Side-chain replacements in a minibinder against a Chloroflexota cupin

The binder covers a surface of strands and loops on a cupin type-2 domain-containing protein from Chloroflexota. This surface offers exposed backbone, small polar side chains, scattered charges and, near the end of the chain, a tryptophan. The 73-residue binder meets it with two helices and a C-terminal loop.

Target sequence: MPIIKKTDILNDDSSGNIIKSLARGELGATNLTVSEITVPPGNAVNVHIHPGHEECMIILNGKFKSLMGDKTEMVESGDIIIAPDGVPHGLENISNNNATFIAIFPTIDVQREWV

Starting binder sequence: DRERFRAQMRIAAEVRRDGLDDIAEVGRRTGDLRAARRNARNARANYRRNAREIREDYEASERGLPPPPRINV

Computed backbone of the complex, before any changes:
Amino acid sequence: MPIIKKTDILNDDSSGNIIKSLARGELGATNLTVSEITVPPGNAVNVHIHPGHEECMIILNGKFKSLMGDKTEMVESGDIIIAPDGVPHGLENISNNNATFIAIFPTIDVQREWV
Amino acid sequence: DRERFRAQMRIAAEVRRDGLDDIAEVGRRTGDLRAARRNARNARANYRRNAREIREDYEASERGLPPPPRINV
Repeated sequence: MPIIKKTDILNDDSSGNIIKSLARGELGATNLTVSEITVPPGNAVNVHIHPGHEECMIILNGKFKSLMGDKTEMVESGDIIIAPDGVPHGLENISNNNATFIAIFPTIDVQREWV
Repeated sequence: DRERFRAQMRIAAEVRRDGLDDIAEVGRRTGDLRAARRNARNARANYRRNAREIREDYEASERGLPPPPRINV
């Protein structure tokens, strides 16, 4: 029965973002992937789609410019974004502070394609 | 597919231009030019990574291979 302790969470900062893998198949999930992503000022999660599944993004801290389909909108702490299956989406931190969101995928096999 | 690759590269370039414009606007509004320069450096590095990943995925696809593994949102 997996309880994931905060001291065992591995960070990946190879993209310039700090990605914490909170839940995934290797940690005992069967139907969920959950990541915490901190995006430094000026950095982004580039526009992409998730073929075959949706994504839910919960903004925890800071502000993002949200790209969804062909629309843009500013989002901030407390806002929630649902990117439907196949819809292009991305998040840009155009502010002067770090910004953080939680990404939730209804699968352990996250699919991603650039648009 | 080369046509899809070219379309992806055009979108990445458009996003880069729009993002840099937004960063410049924030710099003008706040007067904080040091932060604006830092943010622009980060934005350009991010767009270079995006372009590299688009190209790597295209090249893998041309060889019948899956895209390189990455930890992403």

Each design is compared with the baseline, the best sequence up to that point, and every replacement is in the binder. All structures here, and all gains, losses and ties in binding, are computed estimates rather than measurements.

The first design carries Asn46Phe, and predicted binding is much weaker. From the second helix, the binder's Asn46 lies against target Asn43 and Ala44 and hydrogen bonds to the target's own Asn46. The variant has no reliable modelled pose, but a bulky ring unable to make that bond plausibly suits this polar spot poorly.

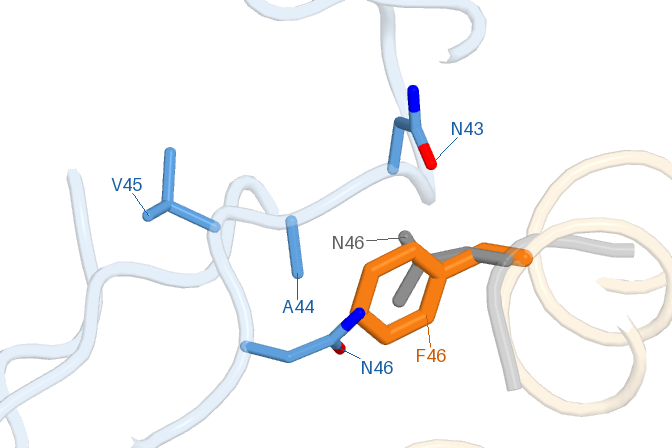
Asn46Phe laid onto the earlier design's pose near target Asn43, Ala44, Val45 and Asn46, with the old side chain gray, the new one orange and target residues blue. Only one of the repeated predictions is pictured each time, with dashes for its possible hydrogen bonds; the text counts only contacts that most of the models share.

With Ala35Leu, Glu53Val and Val73Met, computed binding goes down sharply. In the baseline's second helix, Ala35 grazes target Asn96 and Glu53 rests on target Trp114, while the terminal Val73 sits against target Ile37 and Val45. The new complex is too uncertain to show which change is responsible.

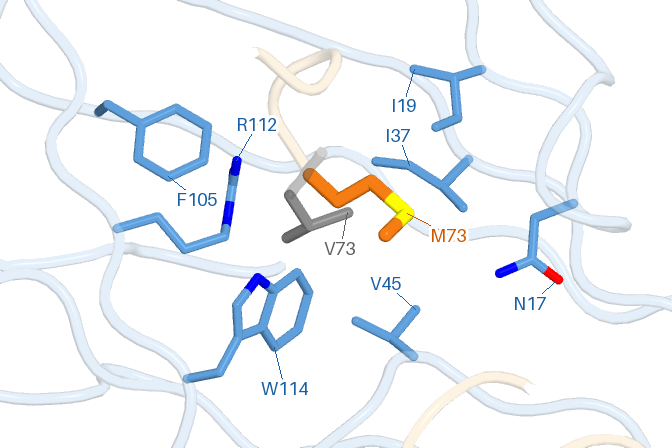
Val73Met, with target Ile19, Ile37, Val45 and Phe105 among the residues drawn.

A design combining Arg4Val, Arg38Lys and Glu53Asp is predicted to bind more weakly. Arg4, in the first helix, forms a salt bridge with target Glu113, which valine cannot do. Arg38, in the second, touches target Pro41 and hydrogen bonds to the backbone of target Asn96. Lysine and aspartate keep their predecessors' charges with less reach, but without a dependable pose these explanations remain guesses.

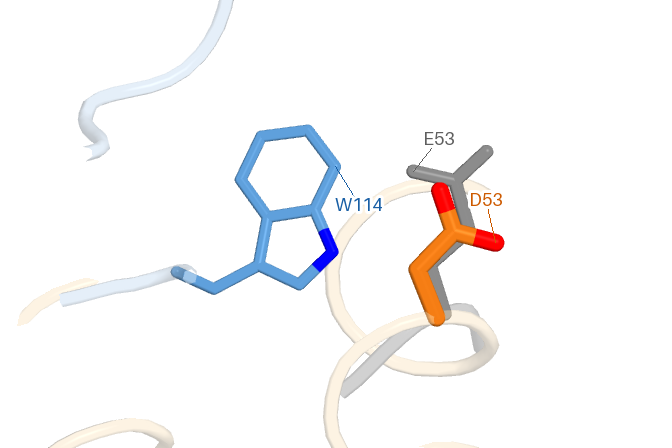
Glu53Asp beside target Trp114.

Next come Ile23Lys, Asp32Met and Asp57Glu, and predicted binding is far weaker. Ile23 in the first helix and Asp32 in the connecting loop only brush the target, whereas Asp57 in the second helix hydrogen bonds to target Trp114. The variant cannot be placed with confidence, so the cause could lie at the interface or in the binder's own fold.

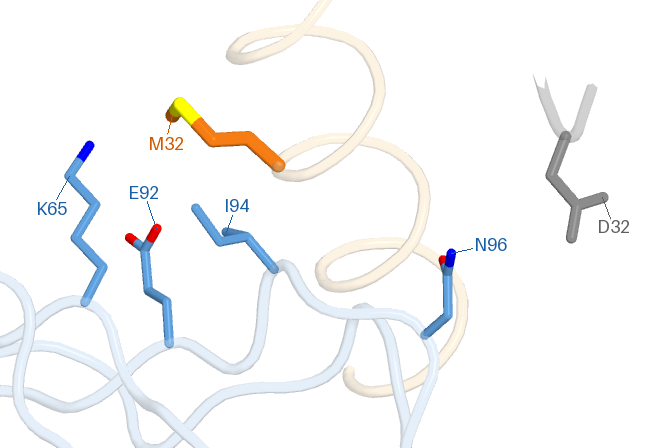
Asp32Met laid onto the earlier design's pose near target Lys65, Glu92, Ile94 and Asn96.

For Asp22Gln, Ala43Gln and Glu53Tyr, computed binding falls steeply. Asp22, in the first helix, pairs with target Lys65, although it also lies near the like-charged target Glu92. Ala43, in the second, makes a backbone-to-backbone hydrogen bond with target Gly42, an approach that may leave little room for glutamine. No trustworthy pose emerges to separate these effects from that of the ring at position 53.

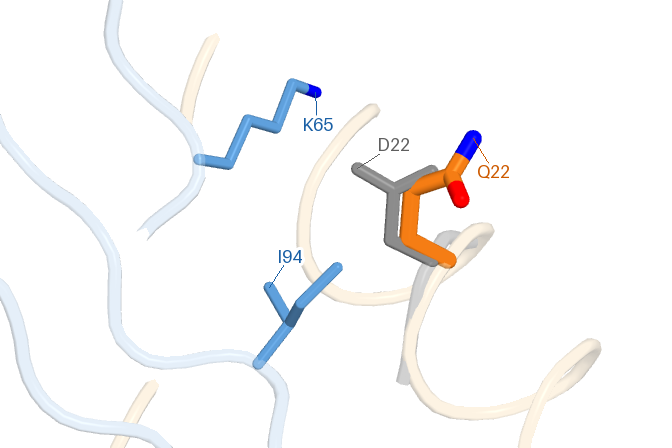
Asp22Gln laid onto the earlier design's pose beside target Lys65 and Ile94.

With Arg4Lys, Ile11Val and Asn72Gln, predicted binding is stronger. On the first helix, lysine keeps the salt bridge to target Glu113, and valine still leans on target Val115. In the terminal loop, glutamine skims target Arg112 just as asparagine did. These nearly unchanged contacts do not explain the gain, and no single replacement can take the credit. All three enter the baseline.

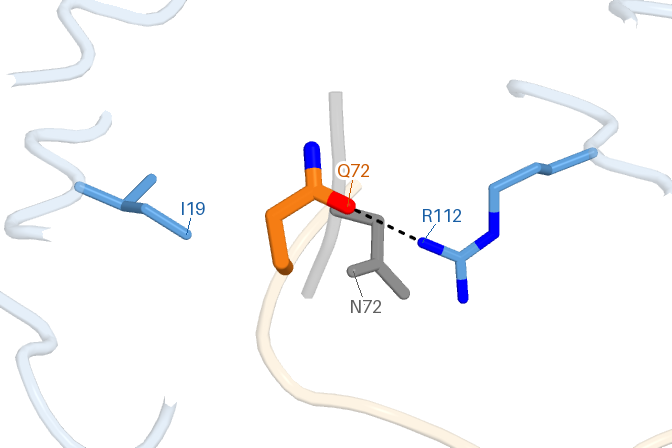
Asn72Gln near target Ile19 and Arg112.

The design with Gly19Met is predicted to bind more tightly. Glycine at this first-helix position hardly reaches target Glu92, whereas methionine lies across target Gly42, Asn43, Ala44, Glu92 and Ile94. Its flexible, nonpolar side chain appears to fill vacant space, outweighing the loss of contact between binder Asn39 and target Gly42. Met19 is carried forward.

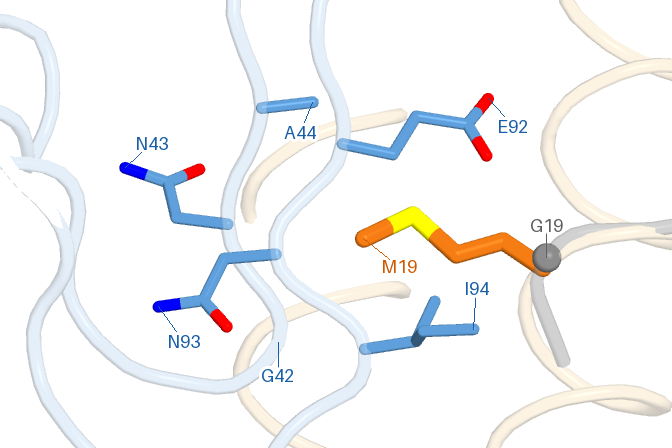
Gly19Met among target Gly42, Asn43, Ala44, Glu92 and Ile94.

After Asn39Gln, in the second helix, computed binding goes down. Like asparagine, glutamine touches target Pro41 and hydrogen bonds to target Asn96 and the backbone of target Ser95, and it also reaches target Gly42. However, binder Arg38 loses its contacts with target Pro41 and Asn96, and binder Gln72 loses a hydrogen bond that it makes to target Arg112 in the current baseline. The longer side chain may keep its own partners only by shifting the binder.

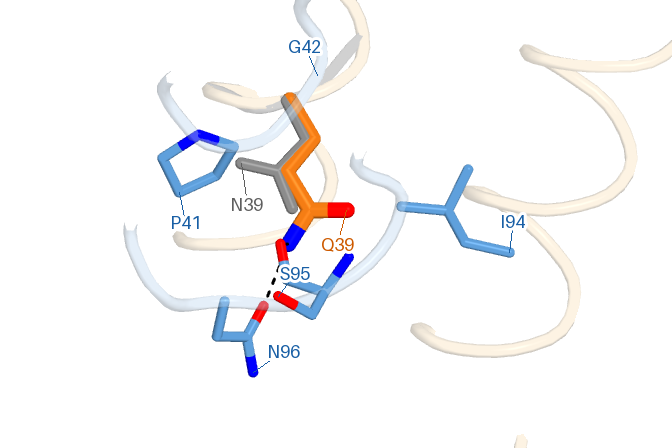
Asn39Gln near target Pro41, Gly42, Ser95 and Asn96.

Ile71Leu leaves predicted binding about the same. In the terminal loop, isoleucine contacts target Asp12 and Ile19, while leucine retains only the first of these. The position seems to tolerate a differently branched hydrophobic side chain. The baseline keeps isoleucine.

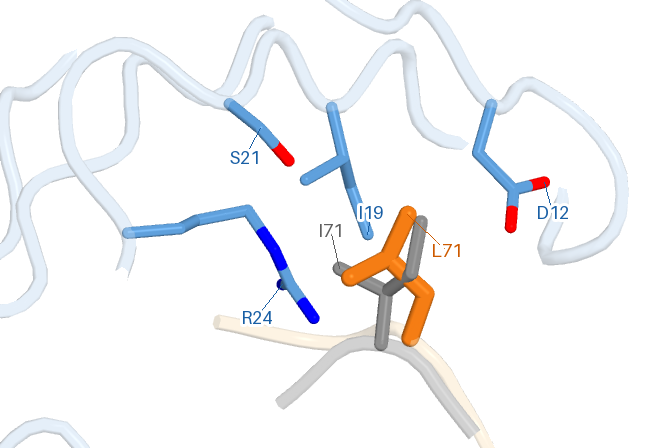
Ile71Leu beside target Asp12, Ile19, Ser21 and Arg24.

A design carrying Glu53Thr is predicted to bind much more weakly. In the current baseline, Glu53 both rests on target Trp114 and forms a salt bridge with target Arg112. Short, neutral threonine keeps only the tryptophan contact. Binder Gln8 and Ile54 also stop packing against that tryptophan, and binder Asn46 leaves target Asn43, suggesting that the charge pair helps seat a wider area.

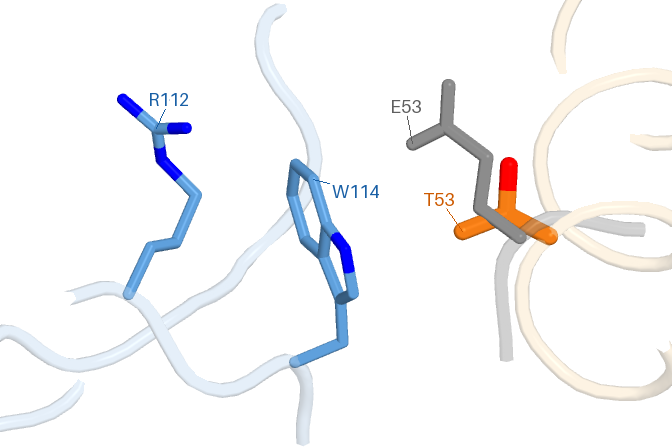
Glu53Thr beside target Arg112 and Trp114.

With Glu53Arg, predicted binding is far weaker. Arginine still lies on target Trp114, but it puts a positive charge where glutamate paired with target Arg112. Binder Val11, Asn46 and Ile54 each lose packing as well. A long side chain alone is apparently no substitute for the complementary charge.

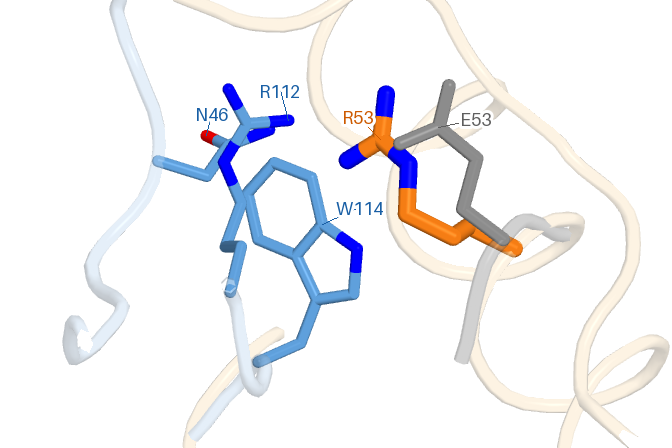
Glu53Arg near target Asn46, Arg112 and Trp114.

When Gln8Asn, Ala35Leu and Asn46Lys are combined, computed binding drops a long way. Gln8, in the first helix, hydrogen bonds to the backbone of target Trp114 and lies against that residue and target Val115. Asparagine may be too short for this, and lysine may fit poorly where binder Asn46 meets target Asn46. Leucine again replaces a peripheral alanine. With the pose unresolved, the contributions cannot be separated.

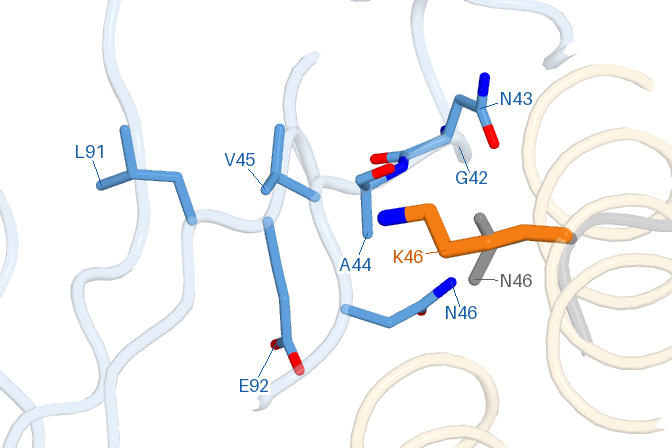
Asn46Lys laid onto the earlier design's pose near target Asn43, Ala44, Asn46 and Glu92.

Asp18Glu makes no appreciable difference to computed binding. Neither side chain at this first-helix position has a persistent contact with the target, and the charge is preserved, so there is probably little to gain or lose. Aspartate stays.

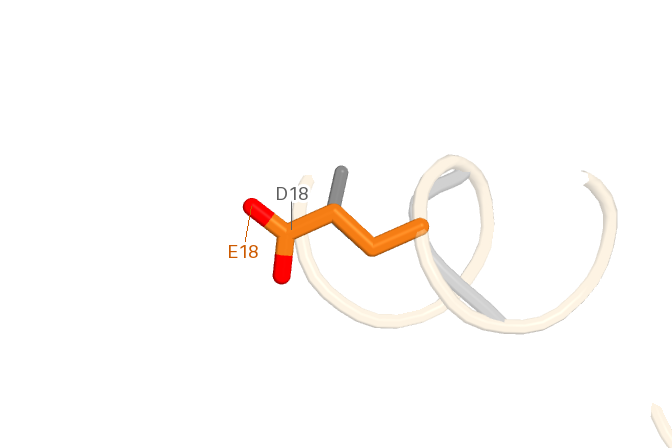
Asp18Glu, with no target residue close enough to be drawn.

The design with Thr30Val, Ala35Pro and Glu53Phe is predicted to bind more weakly. Position 30 in the first helix and position 35 in the second make only glancing contact with target Asn96, before and after. Phenylalanine packs against target Trp114 but gives up the salt bridge to target Arg112, and binder Asn46 slips off target Asn43. The missing bridge is a likely contributor, though proline could also disturb its helix.

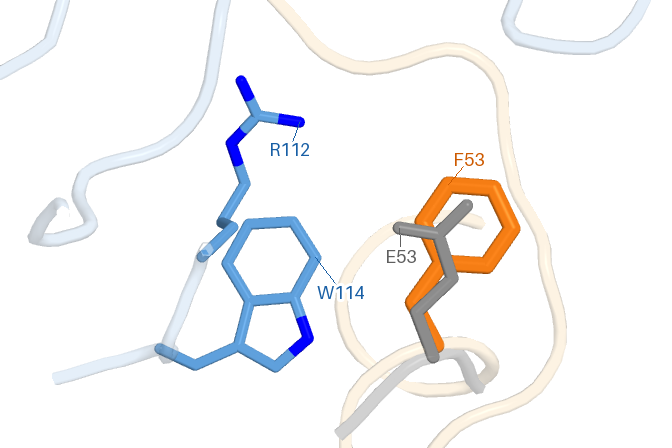
Glu53Phe beside target Arg112 and Trp114.

Given Gln8Phe, Asn46Ile and Gln72Asp, predicted binding is much weaker. All three original side chains are amides that hydrogen bond to the target, at Trp114, Asn46 and Arg112 respectively, and Gln72 also lies against target Val110. Phenylalanine and isoleucine side chains cannot make such bonds. Aspartate might in principle pair with the arginine, but there is no credible pose in which to check.

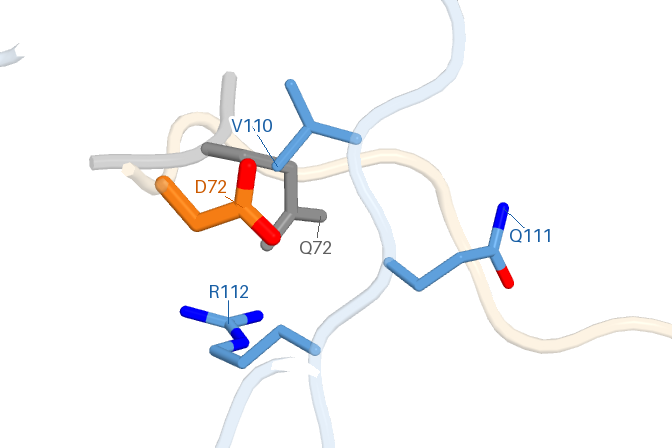
Gln72Asp laid onto the earlier design's pose near target Val110, Gln111 and Arg112.

With Arg49Gln, Glu53Arg and Ile54Tyr, all in the second helix, computed binding goes down heavily. Arg49 hydrogen bonds to target Asn43 and the backbone of target Ser15, and Ile54 rests on target Trp114. The new pose is uncertain. Since Glu53Arg alone causes a large predicted loss, this design says little about the other two replacements.

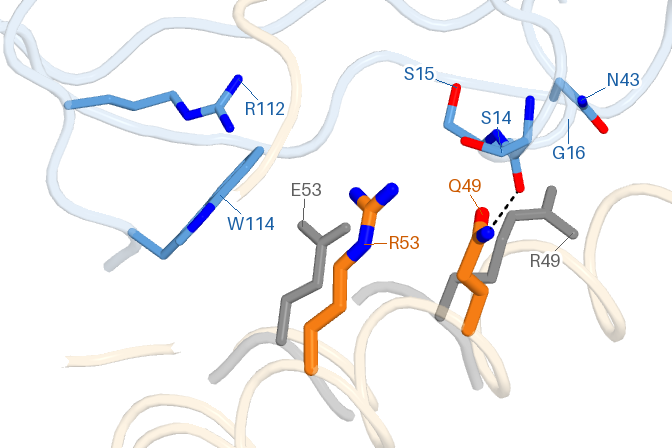
Arg49Gln and Glu53Arg near target Ser15, Asn43, Arg112 and Trp114.

The design carrying Asn50His is predicted to bind more tightly. Asparagine at this second-helix position contacts target Asn46, and histidine keeps that contact while extending to target Trp114. A flat, polar ring plausibly suits a place between an amide and an aromatic side chain. His50 joins the baseline.

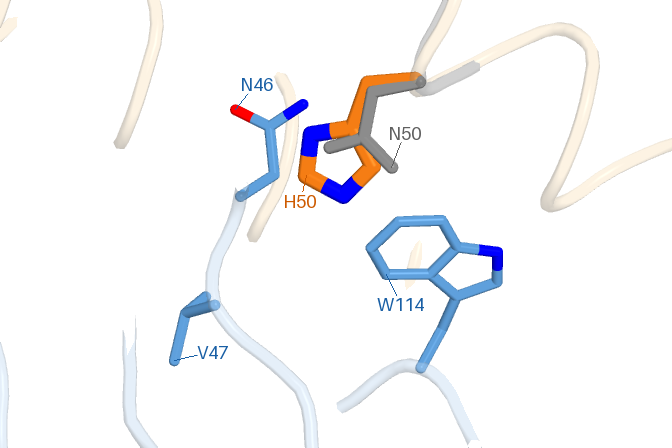
Asn50His near target Asn46, Val47 and Trp114.

With Asn42Ala, in the second helix, predicted binding is essentially unchanged. Alanine still touches target Gly42 but drops the hydrogen bond to the backbone of target Pro41, and binder Arg38 loses its hold on target Pro41 and Asn96. These contacts seem dispensable here, so the same Arg38 losses may not fully explain the Asn39Gln result. The baseline retains asparagine.

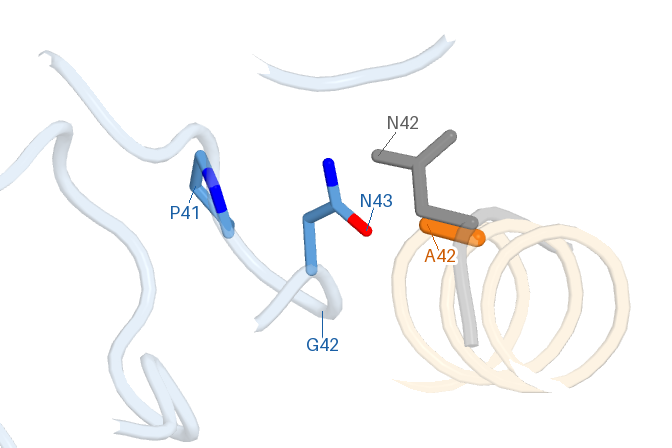
Asn42Ala beside target Pro41, Gly42 and Asn43.

The best design overall carries Arg4Lys, Ile11Val, Gly19Met, Asn50His and Asn72Gln. Its interface is modelled with confidence, and it is predicted to bind far more tightly than the starting binder.

Final binder sequence: DREKFRAQMRVAAEVRRDMLDDIAEVGRRTGDLRAARRNARNARANYRRHAREIREDYEASERGLPPPPRIQV

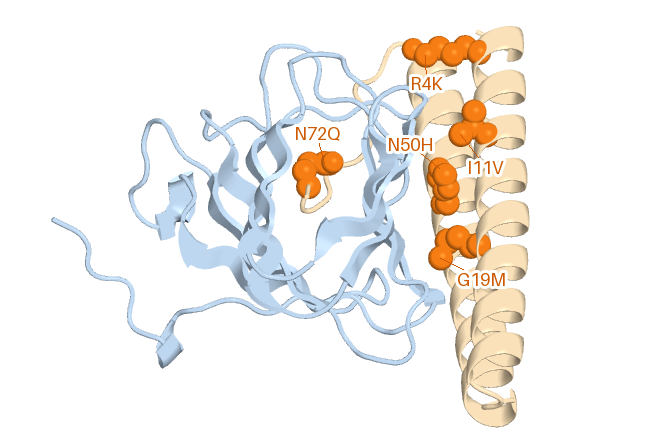
The whole final complex, with the target pale blue, the binder pale orange and the side chains that differ from the start shown as orange spheres.

For this target, the predictions favor a binder that surrounds target Trp114 and complements the nearby charges. The clearest preference is for glutamate at binder position 53, facing target Arg112, with histidine at 50 as a polar ring against the tryptophan. Binder Gln8 and Ile54 complete that cluster. At binder position 19, they favor a flexible hydrophobic side chain such as methionine to cover target Gly42, Ala44 and Glu92, and at 39 and 46 they favor compact, hydrogen-bonding asparagines.

Other modelled contacts are worth keeping, although none is tested alone. Binder Lys4 and Asp22 pair with target Glu113 and Lys65, Ala43 and Arg49 bond to target backbone, Gln72 bonds to target Arg112, and Val11 and Val73 cover nonpolar patches. Binder positions 18, 42 and 71 tolerate the modest changes tried. The predictions argue against removing or reversing the charge at binder position 53, putting a bulky ring at 46, or lengthening the side chain at 39. They favor adding bulk where there is room, while leaving the central polar pairings in place.